# Antibody Fv design against a gammaproteobacterial helix-turn-helix protein

Target, a helix-turn-helix protein from Gammaproteobacteria: MEGKHNSAQGDFAAQLTERFGLLLTQKQLAELLGRSTGGLRYSLCSPSDARTRALKACGCRIGRRVYYPAIEVARIISVADDE

Starting Fv, numbered sequentially along each chain: VH: QITLKESGPTLVKPTQTLTLTCTFSGFSLKKDSLQVSWIRQPPGKALEWLASIEWDDEEYNNPSLKSRLTVTKDTSKNQVVLTMTNMDPVDTATYYCARPFGFYGIIQWPKVWGQGTLVTVSS VL: DIQMTQSPSSLSTSVGDRVTITCRASQGDRQVYAWYQQKPGKAPKLLIYAFSNRQSGVASRFSGSGSGTDFTFTISSLQPEDVATYFCQQRYDDLHTFGQGTKLEIK

The two are predicted to dock like this:
């Protein structure tokens, strides 16, 4: 059984914020996930599951680029699978 | 429940081409966008990732082995096939296929493994 | 290419002891890792993935931590069934690299 632990999402969000700042670029997001930049871009263009759609949806266009809030990234990727 | 099983020859002579098949149960390659990976382990040694294939046939290969590896899939048979050319005694290992962990195509770690098949390369 | 250096290569300790295993990546900018348990004749079993998440059904005594190039795996209180070889894994640029393994035994 998985439950919440020690505000784990908050701790992870703080870690990402310290490492990347409040917003991640797509390149930074790829590095965080262990993906190539091209592979991540492809997945976000054609999302195949609910979490990938959530990750795409949290992107914020600022000027000509899309950025990803560290808090939202931490929330989306830190939820464990239920088996 | 997803299960995987490796099949193919257990003895191969040097310079021959190895062909291994991974067969899936409880899962359809037609409907899943996640990777399928091939990983090997020489007796008593570390795991070595060989290659992965996506649902759209995009292939990712270990750079040190890239010229020797081909991975294909047959969605009608629920199978993924590894072909490795120019086998050498150093390629003797247990070969695994694995289905990555994740309900998300973004975070993928080998979680569901086949039982493995030992391939011995010797004269 | 990224190399994973895992230490120690073997460890013999007592039931109830705390066990610590460390992996270091050859390059200093990756935090995406996993830890596996492998018993003789069996495929590896995923225990810890990514940023210290424990796989469903894995005992709470298993944990992971890490930043940069250093990743640590801990068993808080060793049990007899934990005798196995443990492997770390890093993911970078869609590639996978495994550590050499740590064989854990009970005195």
């Amino acid at each position: 059984m998985e439950g919440k632990h020690n505000s784990a999402q908050g701790d992870f969000a703080a870690q990402l914020t310290e490492r990347f700042g409040l917003l991640l670029t797509q390149k930074q997001l790829a590095e965080l996930l262990g993906r190539s930049t091209g592979g991540l871009r492809y997945s976000l263009c054609s999302p195949s599951d609910a979490r990938t759609r959530a990750l795409k949806a949290c992107g914020c266009r600022i000027g000509r680029r899309v950025y990803y809030p560290a808090i939202e990234v931490a929330r989306i990727i830190s939820v464990a699978d239920d088996e | 429940q997803i299960t995987l099983k490796e099949s193919g020859p257990t003895l191969v002579k040097p310079t021959q081409t190895l062909t291994l098949t991974c067969t899936f149960s409880g899962f359809s390659l037609k409907k899943d966008s996640l990777q399928v990976s091939w990983i090997r382990q020489p007796p008593g040694k570390a795991l070595e990732w060989l290659a992965s294939i996506e649902w759209d046939d995009e292939e990712y290969n270990n750079p040190s082995l890239k010229s020797r590896l081909t991975v294909t899939k047959d969605t009608s048979k629920n199978q993924v096939v590894l072909t490795m050319t120019n086998m050498d005694p150093v390629d003797t290992a247990t070969y695994y296929c694995a289905r990555p962990f994740g309900f998300y195509g973004i975070i993928q770690w080998p979680k569901v493994w086949g039982q493995g098949t030992l391939v011995t390369v010797s004269s | 290419d990224i190399q994973m250096t895992q230490s120690p290569s073997s460890l013999s300790t007592s039931v109830g002891d705390r066990v610590t295993i460390t992996c270091r990546a050859s390059q200093g900018d990756r935090q995406v890792y996993a830890w596996y348990q492998q018993k003789p004749g069996k495929a590896p079993k995923l225990l810890i993935y990514a940023f210290s998440n424990r796989q469903s059904g894995v005992a709470s005594r298993f944990s992971g931590s890490g930043s940069g190039t250093d990743f640590t795996f801990t068993i808080s209180s060793l049990q007899p069934e934990d005798v196995a070889t443990y492997f770390c894994q890093q993911r970078y640029d869609d590639l996978h690299t495994f550590g050499q393994g740590t064989k854990l035994e009970i005195k």

All structures and effects on binding here are computational predictions, not measurements.

Step 1. When heavy-chain Tyr104Phe is introduced into the starting design, predicted binding declines. This CDR-H3 change removes a hydroxyl and keeps the ring. Neither version is placed reliably on the target, so contacts cannot explain the decline.

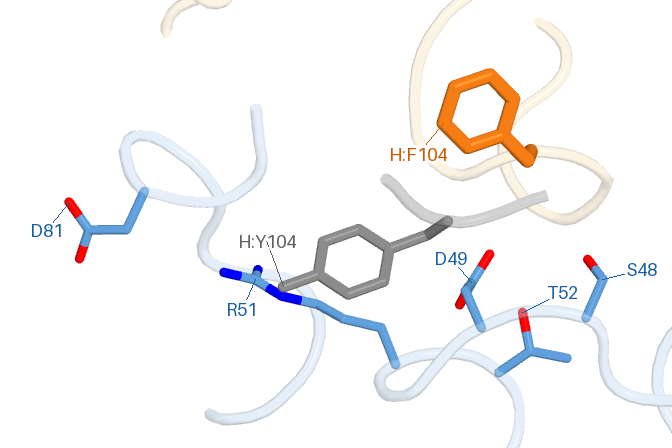
Heavy-chain Tyr104Phe, with the old side chain gray, the new one orange and target residues, including Asp49 and Arg51, blue. Here and below, any dashes link polar atoms that lie close in one sampled model; the text goes by what most predictions agree on, which may be fewer bonds.

Step 2. When heavy-chain Tyr104Phe and light-chain Asn53Asp are applied, contact with the target should weaken. The second change adds negative charge to CDR-L2, but the binding geometry remains uncertain and offers no explanation.

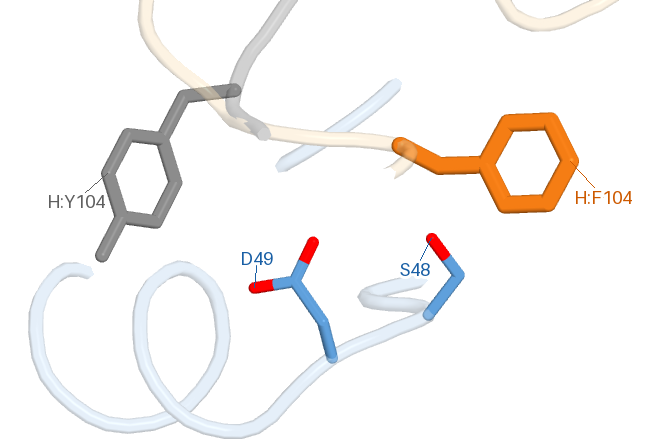
Heavy-chain Tyr104Phe with target Ser48 and Asp49.

Step 3. Note on heavy-chain Tyr104Leu with light-chain Phe51Gly: predicted binding goes down. CDR-H3 and CDR-L2 each lose an aromatic ring. Less surface for packing is a possible cause, though there is no dependable complex to check.

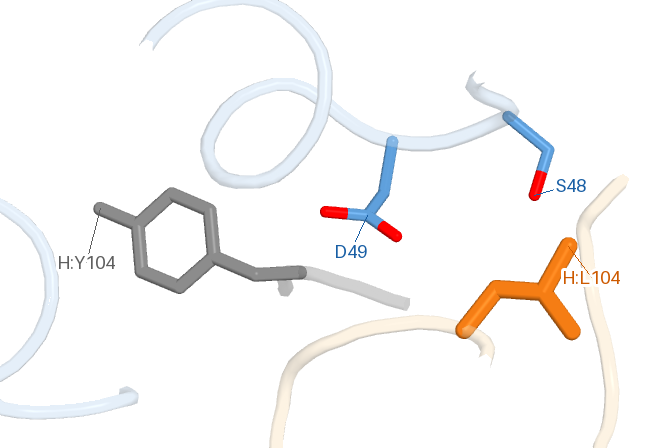
Heavy-chain Tyr104Leu with target Ser48 and Asp49.

Step 4. When heavy-chain Ser33Gly and light-chain Tyr92Phe are introduced, modelled binding declines. CDR-H1 and CDR-L3 each give up a hydroxyl, and the Fv still has no settled position. The starting design remains the running best.

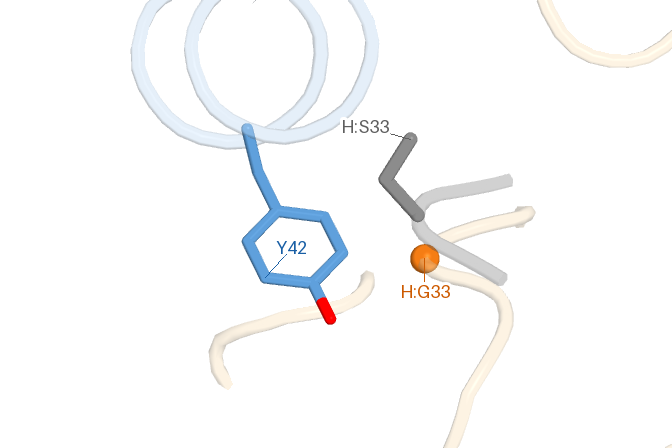
Heavy-chain Ser33Gly with target Tyr42.

Step 5. When light-chain Arg91Leu and Asp93Asn are applied, contact with the target should strengthen. A defined complex now appears. In CDR-L3, Leu91 rests against target Gly34, while Asn93 forms a backbone-to-backbone hydrogen bond with that glycine and touches target Ser36. Uncharged side chains may fit this target loop more easily, especially as Arg91 could repel target Arg35. Neither change is tested alone, and both enter the running best.

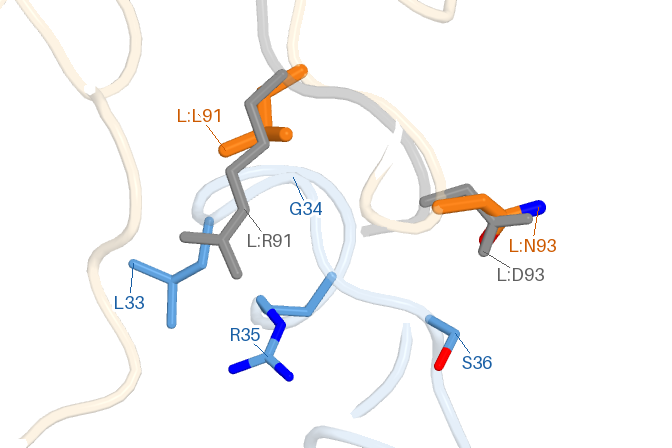
Light-chain Arg91Leu and Asp93Asn with target Leu33 through Ser36.

Step 6. Note on heavy-chain Trp55Ser with light-chain Asn53Phe: predicted binding goes down sharply. In the running best, Trp55 in CDR-H2 lies against target Ser48, and Asn53 in CDR-L2 touches target Phe12 and hydrogen-bonds to target Ser78. The variant cannot be placed reliably. Removing a broad ring, crowding a polar site, or both could be responsible.

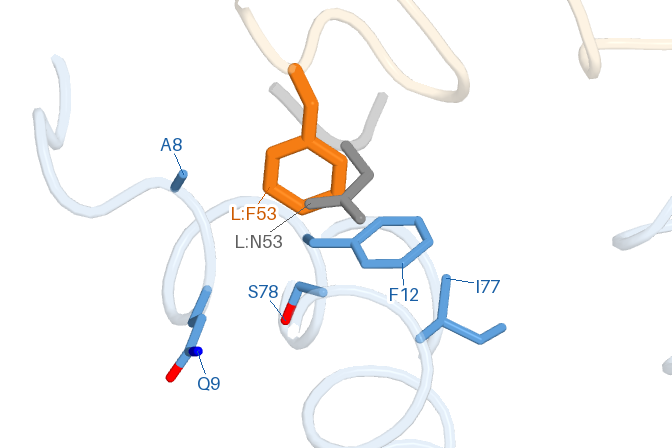
Light-chain Asn53Phe with target Phe12, Ile77 and Ser78.

Step 7. When light-chain Asp94Ser is introduced into the running best, predicted binding holds about steady. Asp94 in CDR-L3 makes a salt bridge with target Arg35 and hydrogen bonds with target Gly34 and Ser36, whereas serine only grazes this loop. New packing of light-chain Phe51 on target Leu16 and light-chain Phe71 on target Arg19 may compensate. The change is not kept.

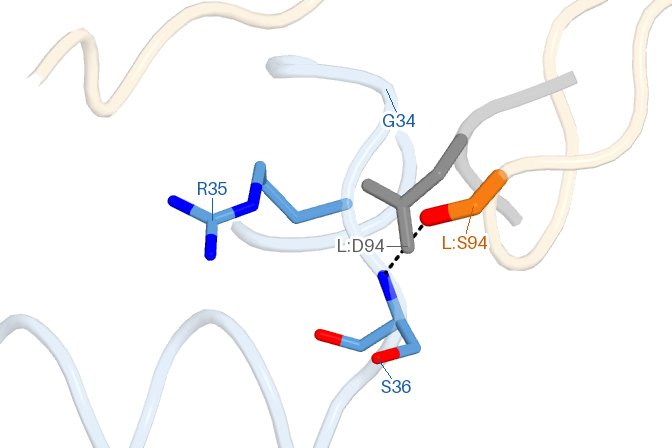
Light-chain Asp94Ser with target Gly34, Arg35 and Ser36.

Step 8. When heavy-chain Phe103Tyr is applied, contact with the target should strengthen greatly. Neither ring at this CDR-H3 position touches the target consistently, so the hydroxyl's effect appears indirect. The Fv shifts: heavy-chain Tyr60 meets target Ser36, heavy-chain Ile106 meets target Thr52, and heavy-chain Gln108 forms a backbone-to-backbone hydrogen bond with target Leu33. These gains seem to outweigh the hydrogen bonds lost by light-chain Tyr49, Asn53 and Asn93. Tyr103 joins the running best.

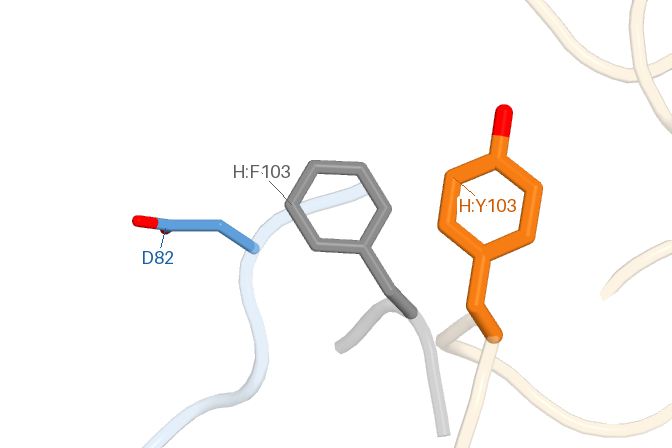
Heavy-chain Phe103Tyr with target Asp82.

Step 9. Note on light-chain Gln31Phe: computed binding goes down steeply. Gln31 in CDR-L1 hydrogen-bonds to target Arg19 and lies against target Phe20. Phenylalanine instead reaches a largely hydrophobic patch of target Phe12, Gln15, Leu16 and Leu32. The Fv moves, heavy-chain Tyr60 leaves target Ser36, and heavy-chain Gln108 and Trp109 lose their hydrogen bonds to the target backbone. A good local match apparently costs more elsewhere.

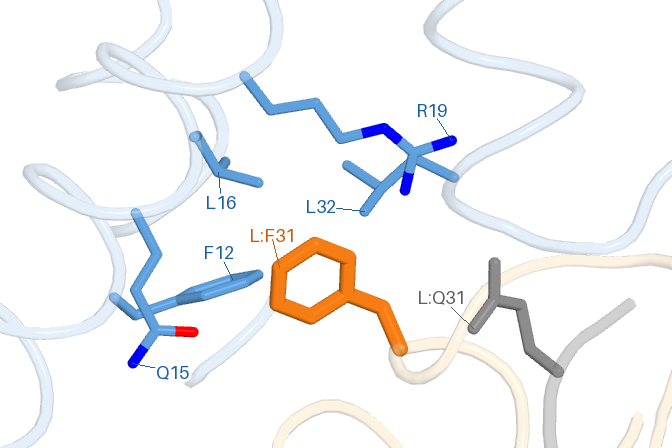
Light-chain Gln31Phe with target Phe12, Leu16, Arg19 and Leu32.

Step 10. When heavy-chain Asp32Ser and light-chain Val32Thr are introduced, predicted binding declines sharply. Neither original residue, in CDR-H1 or CDR-L1, has a lasting target contact, but the threonine touches target Leu32 and hydrogen-bonds to its backbone. The Fv repositions, gaining heavy-chain contacts with target Val79 and Asp82 while losing others with target Ser36, Tyr42 and Asp49. That trade seems unfavorable, though either change could drive it.

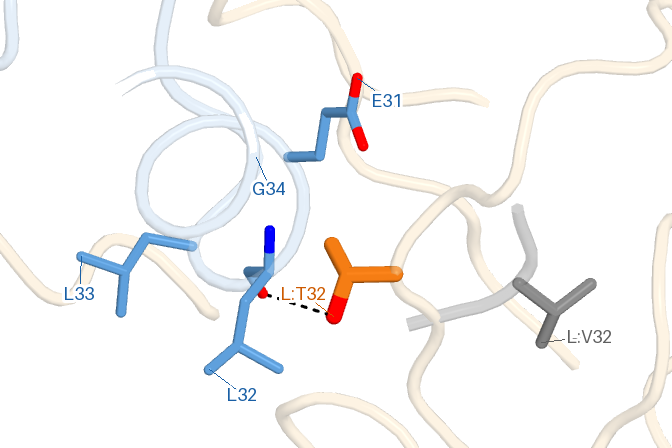
Light-chain Val32Thr with target Glu31 through Gly34.

Step 11. When light-chain Asp29Asn is applied, contact with the target should weaken greatly. Asp29 in CDR-L1 has no stable partner on the target, while asparagine bonds through its backbone to target Arg19. The same heavy-chain Tyr60, Gln108 and Trp109 contacts disappear as in step 9, which may account for the drop. How removing this charge disturbs them is unclear.

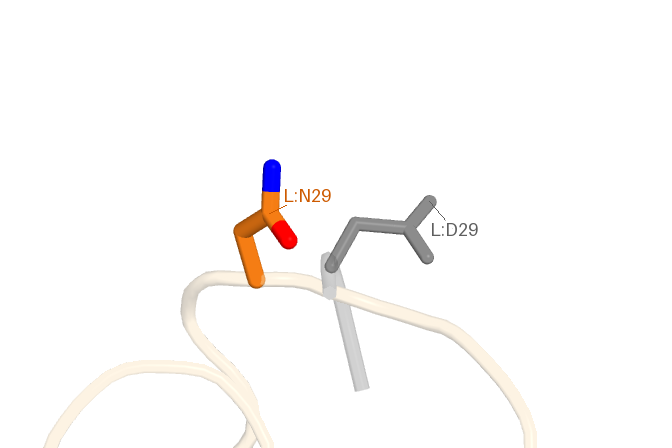
Light-chain Asp29Asn, with no target residue near enough to draw.

Step 12. Note on heavy-chain Phe101Arg with Gly105Ser: predicted binding goes up. In CDR-H3, Gly105 only brushes target Arg35, whereas serine hydrogen-bonds to target Asp81. Arg101 keeps little of phenylalanine's contact with target Glu83, although its positive charge may suit the target's acidic tail. Light-chain Phe51 also gains packing on target Leu32. The two changes cannot be credited separately, and both enter the running best.

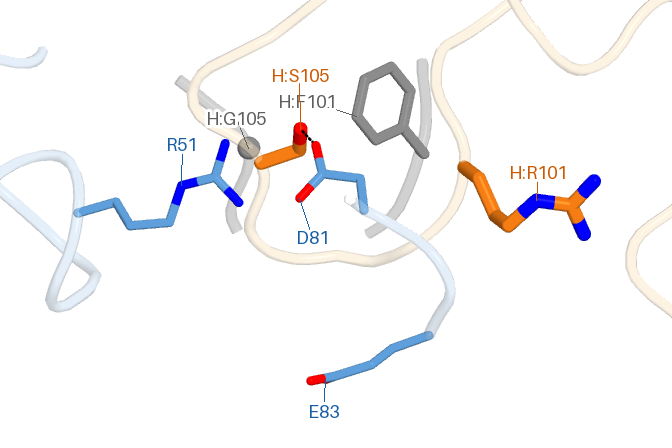
Heavy-chain Phe101Arg and Gly105Ser with target Arg51, Asp81 and Glu83.

Step 13. When light-chain Ala50Trp and Ser52Thr are introduced, modelled binding declines steeply. In CDR-L2, Ala50 sits against target Leu32 and Ser52 hydrogen-bonds to target Gln15. With both enlarged, no reliable complex emerges. Tryptophan plausibly overfills the space that alanine occupies, but threonine's extra methyl may contribute.

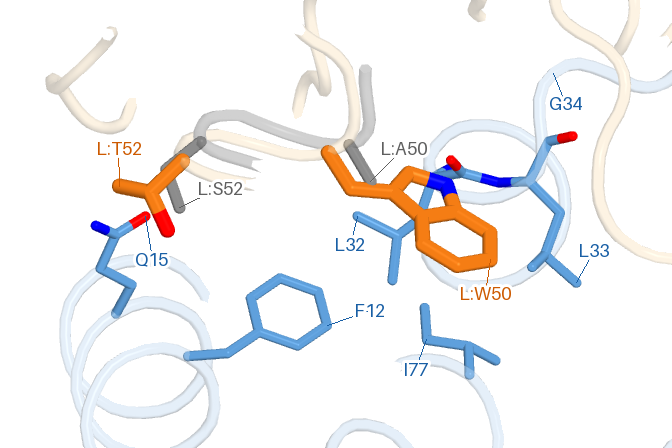
Light-chain Ala50Trp and Ser52Thr with target Phe12, Gln15 and Leu32.

Step 14. When heavy-chain Ile106Pro and light-chain Tyr33Leu are applied, contact with the target should weaken greatly. Ile106 in CDR-H3 nestles among target Leu33, Arg51, Thr52 and Leu55. Proline loses the Thr52 contact and restricts the loop's backbone. In CDR-L1, leucine fails to keep tyrosine's packing against target Glu31 and Leu32. Heavy-chain Trp109 also stops packing against target Leu32. New polar contacts, including a salt bridge from heavy-chain Glu54 to target Arg35, apparently cannot offset these losses.

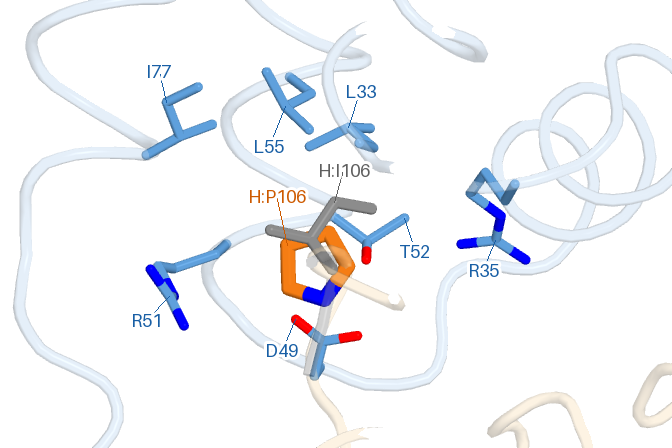
Heavy-chain Ile106Pro with target Leu33, Arg51, Thr52 and Leu55.

Step 15. Note on light-chain Tyr33Trp: computed binding goes down. The larger ring still covers target Glu31 and Leu32 and also reaches target Phe20. However, light-chain Phe51 loses its contacts with target Leu16, Phe20 and Leu32, suggesting that the two aromatic side chains compete for one hydrophobic surface.

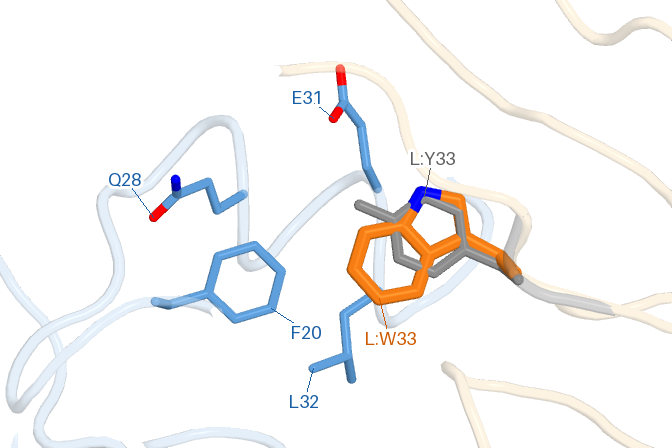
Light-chain Tyr33Trp with target Phe20, Glu31 and Leu32.

Step 16. When light-chain Tyr33Phe and Ser56Lys are introduced, predicted binding declines. Phenylalanine preserves the packing on target Glu31 and Leu32. In CDR-L2, lysine gives up serine's hydrogen bond to target Asp82 and scarcely reaches target Asp81, which also loses its bond to heavy-chain Ser105. The lost bonds are the likelier cause, despite lysine's complementary charge, but a role for the missing tyrosine hydroxyl is not excluded.

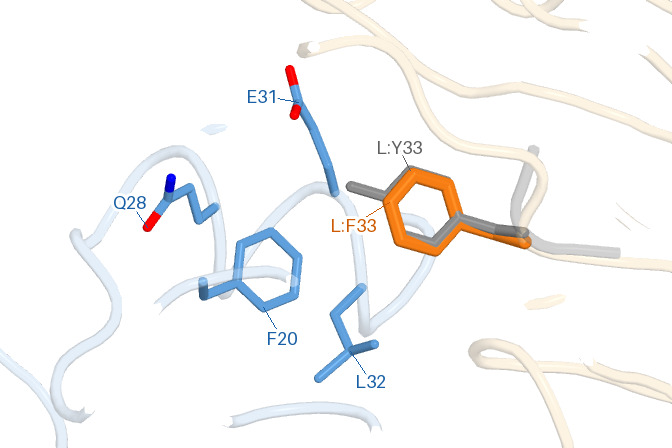
Light-chain Tyr33Phe with target Phe20, Glu31 and Leu32.

Step 17. When heavy-chain Tyr60Leu and Trp109Lys are applied, contact with the target should weaken greatly. Trp109 in CDR-H3 covers target Leu32, Leu33 and Gly34 and hydrogen-bonds to the Leu32 backbone, while lysine finds no lasting contact. In CDR-H2, Leu60 touches target Arg35 instead of Ser36. The Fv shifts, taking light-chain Tyr33 off target Glu31 and Leu32 and breaking the bond from heavy-chain Ser105 to target Asp81. A flexible, charged side chain is probably a poor substitute for the indole on this nonpolar surface, though neither change is isolated.

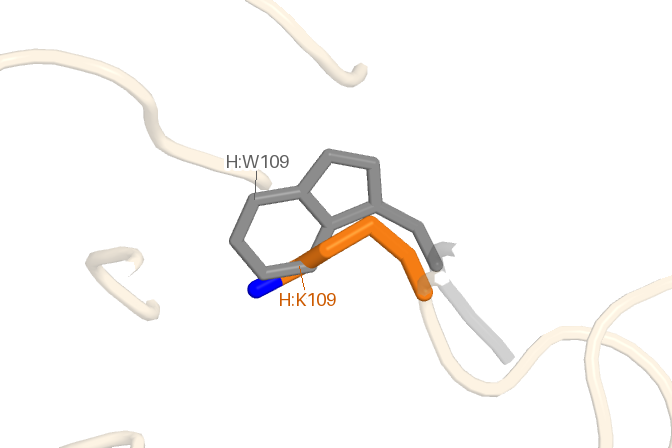
Heavy-chain Trp109Lys, with no target residue near enough to draw.

The best design overall comes from step 12 and is predicted to bind far better than the start, with a confidently modelled interface. It carries light-chain Arg91Leu and Asp93Asn and heavy-chain Phe101Arg, Phe103Tyr and Gly105Ser.

Final sequence: VH: QITLKESGPTLVKPTQTLTLTCTFSGFSLKKDSLQVSWIRQPPGKALEWLASIEWDDEEYNNPSLKSRLTVTKDTSKNQVVLTMTNMDPVDTATYYCARPRGYYSIIQWPKVWGQGTLVTVSS VL: DIQMTQSPSSLSTSVGDRVTITCRASQGDRQVYAWYQQKPGKAPKLLIYAFSNRQSGVASRFSGSGSGTDFTFTISSLQPEDVATYFCQQLYNDLHTFGQGTKLEIK

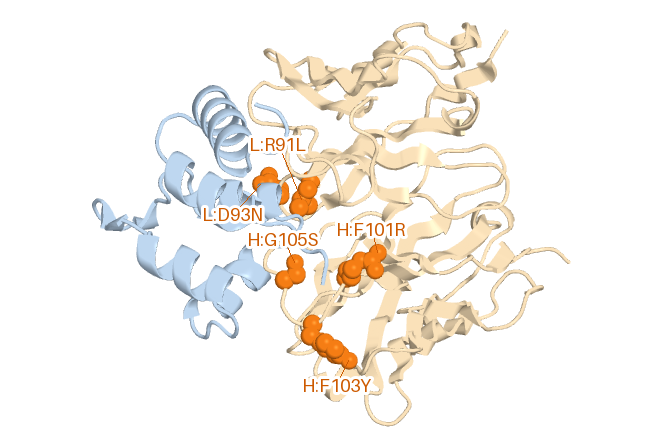
The whole final complex, with the target pale blue, the Fv pale orange and side chains that differ from the start as orange spheres.

The predictions favor closely fitted hydrophobic side chains around target Leu32 and Leu33: a branched aliphatic residue at heavy-chain 106, tryptophan at heavy-chain 109, tyrosine at light-chain 33 and probably a small residue at light-chain 50. Light-chain Phe51 extends this packing to target Leu16 and Phe20, beside a polar light-chain Gln31 that bonds to target Arg19. Along target Glu31 through Ser36, they favor the uncharged pair of light-chain Leu91 and Asn93, the ring of heavy-chain Tyr60, and hydrogen bonds from heavy-chain Gln108 and Trp109 to the target backbone. Tyrosine at heavy-chain 103 appears to support this arrangement indirectly. At the acidic tail, they favor small hydrogen-bond donors, with heavy-chain Ser105 meeting target Asp81 and light-chain Ser56 meeting target Asp82.

The predictions argue against extra bulk at light-chain 31 and 33, and probably 50 and 53, and against replacing light-chain Asp29 with asparagine. Above all, they disfavor gaining a local contact at the expense of the packing and backbone hydrogen bonds around target Leu32 and Leu33.